# Nanobody variants against a bacterial CoA-binding domain-containing protein

Target, a bacterial CoA-binding domain-containing protein (possibly a single domain of it): MSGAGLPGEDGDAIGRLLGDVRTIAMVGASPDPSRPSFGIMRYLQSAGYRVIPVNPGHAGTVLHGEPVRASLKEAGPVDLVNVFRRSEAIDEVVDQAIAARAPAIWTQLGIDNEPALARARAAGLEVVSRRCISVEHSRRR

Starting nanobody: QLQLVESGGGLVQAGGSMRLSCAASRNVKFYRVGWHRQAPGKQRELVAKIFGTIIQYADSVKGRFTISRDNTKNTVYLQMNSLKVEDTAVYYCAAGRHTERQLYWGQGTQVTVSS

Predicted starting complex, target first:
């Protein structure tokens, strides 16, 4: 019963991380209901997270009740950067996460840019890659 | 390997205050860092934890204890106010990554609260 009294301390690495974060920046969040980020943002909100959508193309609009920010910098302090961007964009997102001093980055399924993720790890960020955050959270409910 | 050294413990009267320090051998900005305590005959318990900007407290110390961090000094603090005899314990600093199974532990510092 290590870590008794605080959420997530008895779980595996992903469970511990999900138990420690509260504010998630969703980079590549989309207002299109057919895109996975749309439903995943709602899922995470229902699970008690604050999710800050980041998408320069939709900045200033409201998505699931949250103003969309133009950049990760404008999201303010966050505990986790959840990435819904193509593999080619991951280098830029890693640079932004390092500059924002985010402690963790999480890339979704189908994203493959291990050199960029290695740079994130070298800068001290914890990395979860190629996993769906809502699936991993729901498995540990 | 990460090394942690606690300091600041000692004898204090009930109702008093004390600040513990945990000096880390390197930057722990992205580590989970926590203060644990173990009273005689009791299990070790986590009383405060910091990760990034997130701070969590055990109910037994909420409102009385404050965890804080100075990343320029690689040091994490535990400010303990309104101390009670029940707070008497060895206090340990611990740190780890979410991806690592083991925590790094300090040697502990004794806090004794007398009535």
């Amino acid at each position: 019963m290590s870590g008794a009294g605080l959420p997530g301390e008895d779980g595996d690495a992903i469970g511990r991380l999900l138990g420690d974060v509260r504010t998630i920046a969703m980079v590549g969040a989309s207002p299109d209901p057919s895109r996975p980020s749309f439903g995943i943002m709602r899922y995470l909100q229902s699970a008690g997270y604050r999710v800050i959508p980041v998408n320069p193309g939709h900045a200033g609009t409201v998505l699931h009740g949250e103003p969309v920010r133009a950049s990760l910098k404008e999201a303010g302090p966050v505990d986790l950067v959840n990435v819904f961007r193509r593999s080619e964009a991951i280098d830029e997102v890693v640079d932004q996460a390092i500059a924002a001093r985010a402690p963790a980055i999480w890339t979704q399924l189908g994203i493959d840019n291990e050199p960029a993720l290695a740079r994130a790890r070298a800068a001290g960020l914890e990395v979860v890659s190629r996993r769906c955050i809502s699936v991993e959270h729901s498995r540990r409910r | 390997q990460l090394q942690l050294v606690e300091s600041g413990g000692g004898l204090v009267q009930a109702g008093g205050s004390m600040r513990l320090s945990c000096a880390a051998s390197r930057n722990v900005k992205f580590y989970r860092v926590g203060w644990h305590r173990q009273a005689p005959g009791k299990q070790r318990e986590l009383v405060a934890k910091i990760f990034g900007t997130i701070i969590q407290y055990a109910d037994s110390v909420k409102g009385r204890f404050t965890i804080s961090r100075d990343n320029t000094k690689n040091t994490v603090y535990l400010q303990m106010n309104s101390l009670k005899v029940e707070d008497t314990a060895v206090y340990y600093c611990a740190a780890g990554r979410h991806t690592e199974r083991q925590l790094y532990w300090g040697q502990g510092t004794q806090v004794t609260v007398s009535s």

Numbering is sequential along each chain and follows no antibody scheme. The target site combined helix residues R16, L17 and D20, strand residue E126, and loops near E9, D79, P103 and G124. All three of the nanobody's binding loops (CDR1, CDR2 and CDR3) touched it.

Every structure and effect was computed, and nothing was measured at the bench. Each mutant was compared with the baseline, the best design up to that point.

## H to I at position 98

Changing H to I at position 98 was predicted to diminish binding sharply. This CDR3 histidine had rested against target R16 and L17 and hydrogen-bonded to D20 and E126. Isoleucine has no polar side-chain atoms, which may explain why the mutant could not be placed reliably.

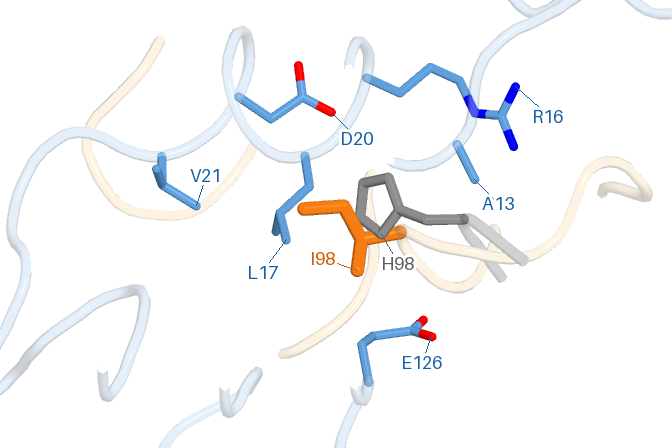
H (gray) to I (orange) at position 98, with target R16, L17, D20 and E126 in blue. Only one of the repeated predictions is pictured each time, with dashes for its possible hydrogen bonds; a bond that most other predictions lack is treated as absent in the text.

## T to S at position 53

Predicted binding was about the same with T to S at position 53, in CDR2. Both residues hydrogen-bonded to target D79, suggesting that threonine's methyl group added little. The baseline kept threonine.

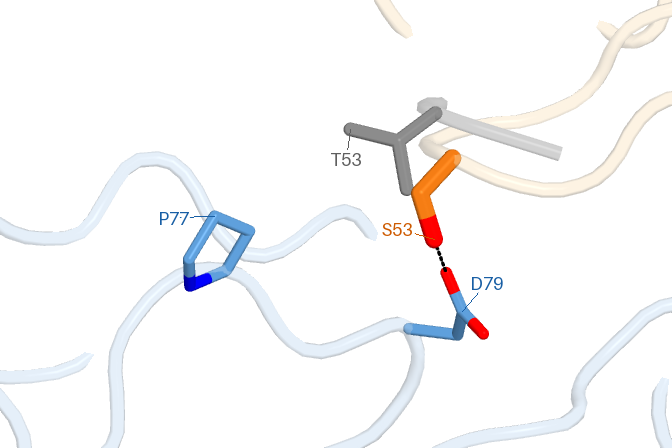
T to S at position 53, with target P77 and D79.

## L to I at position 103

L to I at position 103 was predicted to boost binding and was carried forward. The CDR3 leucine had lacked a steady partner, whereas isoleucine lay against target A4 and L6, plausibly a useful hydrophobic contact. The pose also shifted, with binder R32 gaining contact with target L6 and binder L46 losing it.

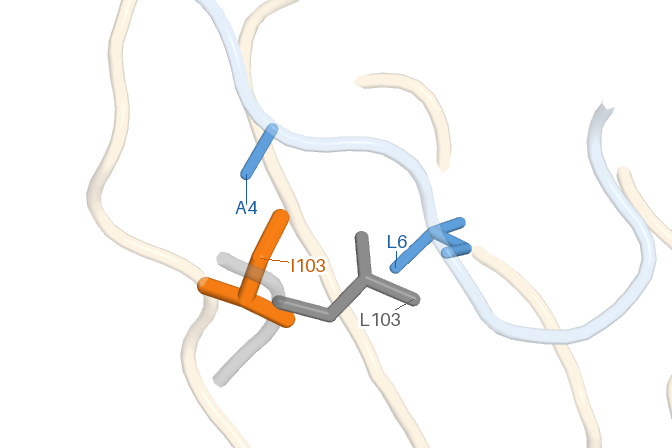
L to I at position 103, with target A4 and L6.

## F to A at position 51

The mutant with F to A at position 51 had greatly diminished predicted binding. The CDR2 ring had covered target L17, D20 and P103. Alanine was probably too small for this partly hydrophobic patch, and no dependable pose emerged.

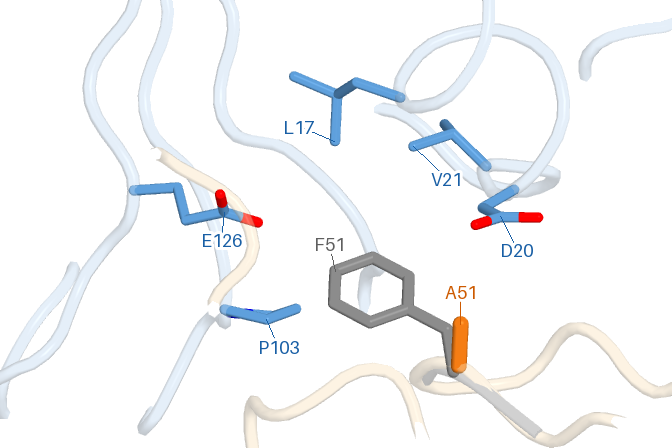
F to A at position 51, overlaid on the baseline pose, with target L17, D20 and P103.

## F to R at position 51

F to R at position 51 was also expected to diminish binding severely. Arginine offered bulk, but the complex had no convincing arrangement. A flexible, charged chain was presumably a poor substitute for a ring against target L17 and P103.

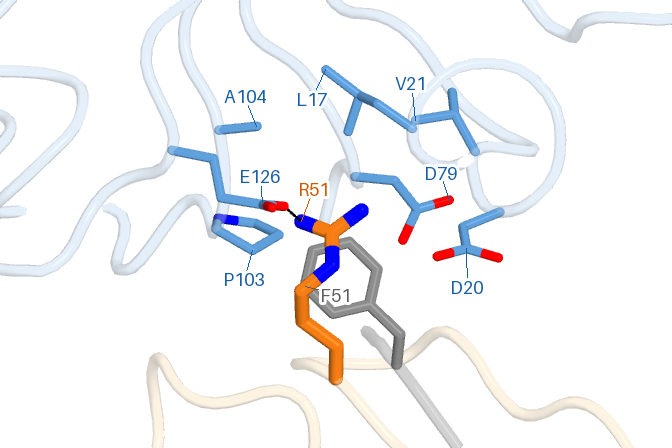
F to R at position 51, with target L17, D20, D79 and P103.

## E to L at position 100

Modelled binding diminished steeply with E to L at position 100. The CDR3 glutamate had made only a backbone-to-backbone hydrogen bond with target A4, which leucine could in principle retain. The contacts did not explain why the mutant's placement became uncertain.

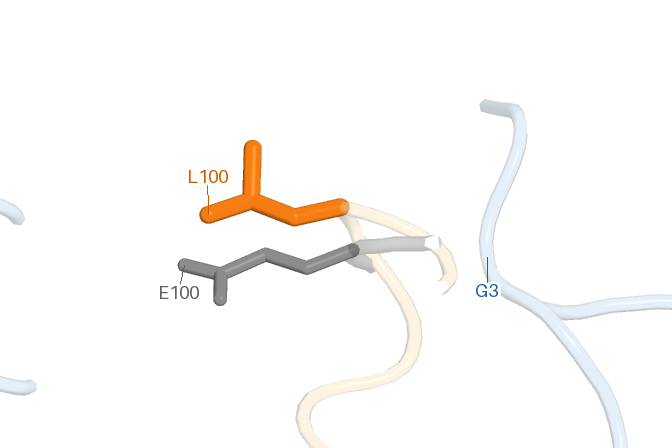
E to L at position 100, overlaid on the baseline pose, with target G3.

## R to S at position 101

R to S at position 101 was predicted to boost binding and joined the baseline. The CDR3 arginine had leaned on target S2, while serine only grazed S2, G3 and A4. Elsewhere, binder F30 gained contact with target L125, so the benefit may have been indirect.

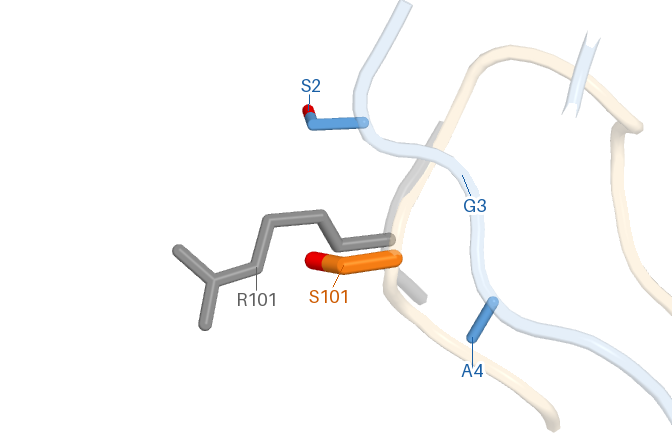
R to S at position 101, with target S2, G3 and A4.

## R to P at position 32

In CDR1, R to P at position 32 was predicted to diminish binding heavily. Arginine had formed a salt bridge with target E9, touched L6 and hydrogen-bonded to the A4 backbone. Proline met only target P7, the pose moved, and binder K49 lost its own bridge to E9. Proline's rigid backbone may have disturbed the loop.

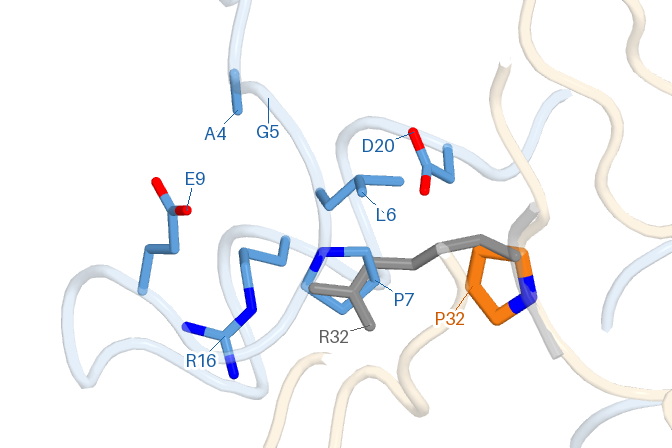
R to P at position 32, with target A4, L6, P7 and E9.

## K to H at position 49

With K to H at position 49, computed binding was greatly diminished. The CDR2 lysine had formed salt bridges with target E9 and D20. Histidine, shorter and mostly neutral, probably could not pair with both acids, and the mutant found no reliable orientation.

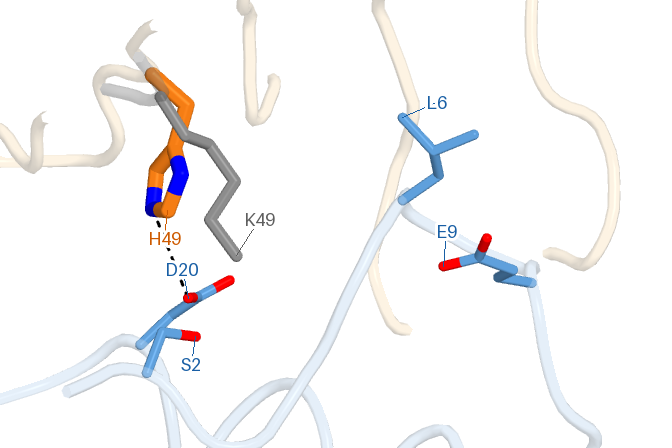
K to H at position 49, with target L6, E9 and D20.

## F to P at position 51

F to P at position 51 was predicted to diminish binding drastically. As with alanine and arginine, no trustworthy pose resulted. The shared loss of an aromatic surface against target L17, D20 and P103 was the simplest explanation.

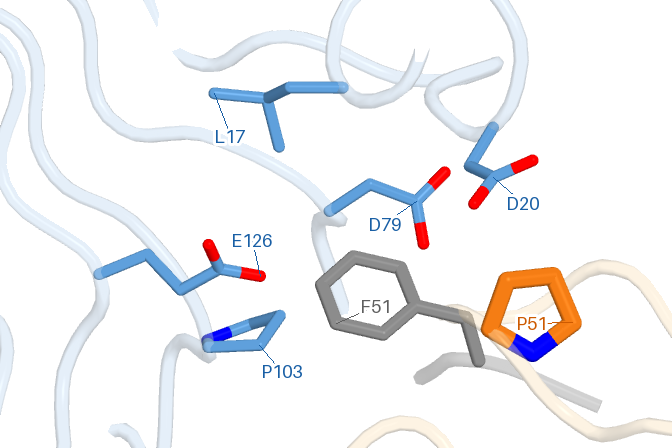
F to P at position 51, with target L17, D20 and P103.

## H to M at position 98

Switching H to M at position 98 strongly diminished predicted binding. Methionine settled against target A13, L17, E126 and V128 and kept the backbone hydrogen bond to E126, but lost histidine's side-chain bonds to D20 and E126. Together with the isoleucine mutant, this suggested that hydrophobic packing could not replace those bonds.

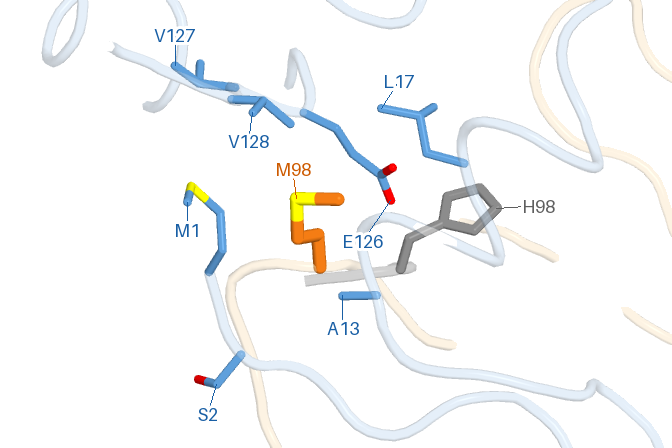
H to M at position 98, with target A13, L17, E126 and V128.

## I to W at position 54

A large boost in binding was predicted for I to W at position 54, and this mutant became the baseline. The CDR2 tryptophan kept isoleucine's contacts with target D20, V21 and R22 but not D79. As the pose shifted, binder R32 left target A4 and L6 and gained a salt bridge to D20, while framework L46 reached target L6 and E9. The broad ring, the repositioning or both may have helped.

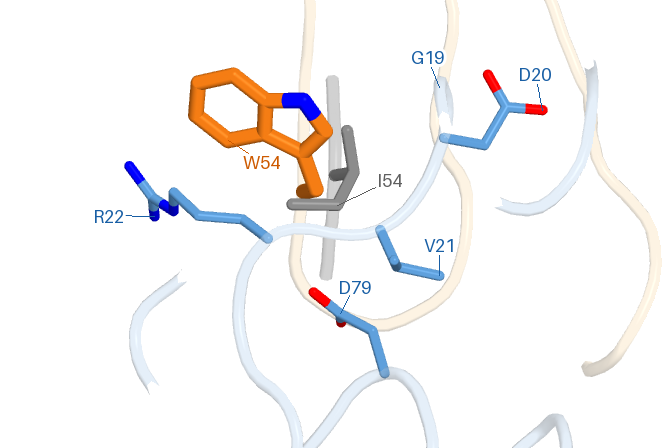
I to W at position 54, with target D20, V21, R22 and D79.

## R to M at position 32

R to M at position 32 was expected to diminish binding sharply. Arginine's salt bridges to target E9 and D20 gave way to a contact with P7, and binder L46 lost target L6 and E9. A nonpolar chain may have suited these acidic surroundings poorly.

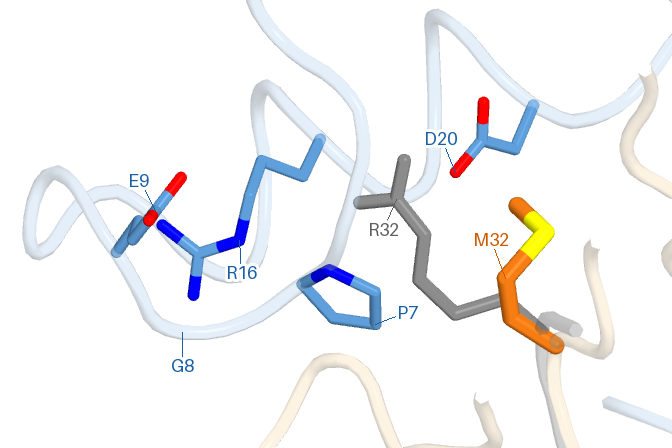
R to M at position 32, with target P7, E9 and D20.

## R to Y at position 32

R to Y at position 32 left predicted binding roughly unchanged, and arginine stayed in the baseline. Tyrosine merely brushed target D20. The salt bridges and binder L46's contacts disappeared, as with methionine, so those losses alone could not explain that earlier drop. A hydrogen bond gained between binder Q56 and target D20 may have compensated here.

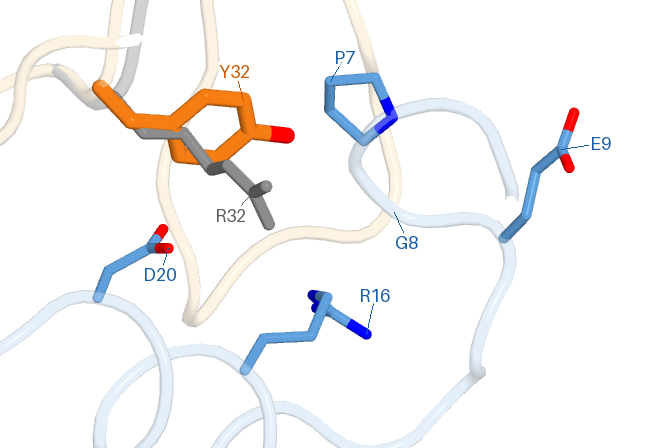
R to Y at position 32, with target E9, R16 and D20.

## R to H at position 97

R to H at position 97 was predicted to diminish binding. The CDR3 histidine kept the hydrogen bond to the target G124 backbone but rested on G124 instead of E126. The pose moved, and binder R32 traded its salt bridge to target E9 for one to E126. Arginine's reach and charge probably fitted better beside the acidic E126.

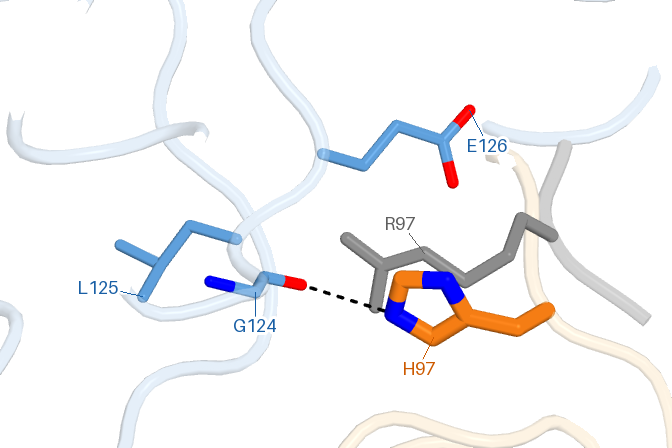
R to H at position 97, with target G124, L125 and E126.

## The resulting design and what the target favored

The best design carried L to I at position 103, R to S at position 101 and I to W at position 54. Together these changes were predicted to boost binding greatly over the start, with a confidently modelled interface.

Final nanobody: QLQLVESGGGLVQAGGSMRLSCAASRNVKFYRVGWHRQAPGKQRELVAKIFGTWIQYADSVKGRFTISRDNTKNTVYLQMNSLKVEDTAVYYCAAGRHTESQIYWGQGTQVTVSS

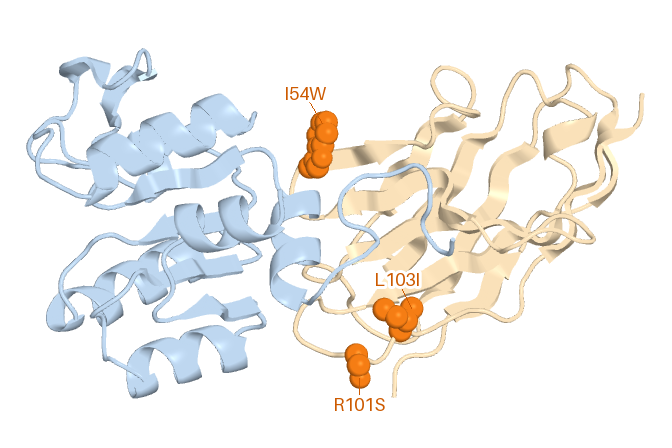
The whole final complex, with the target pale blue, the binder pale orange and the changed side chains as orange spheres.

The predictions favored a binder that paired aromatic packing with polar partners for the target's acids. At the core, binder F51 supplied a ring against target L17 and P103, binder H98 hydrogen bonds to target D20 and E126, and binder K49 a positive charge between target E9 and D20.

Around that core, they favored tryptophan at binder position 54, arginine at 97, serine at 101 and isoleucine at 103. Position 53 accepted threonine or serine, and position 32 arginine or tyrosine. They argued against removing the ring at 51, nonpolar side chains at 98, histidine at 49 or 97, proline or methionine at 32 and, for unclear reasons, leucine in place of glutamate at 100.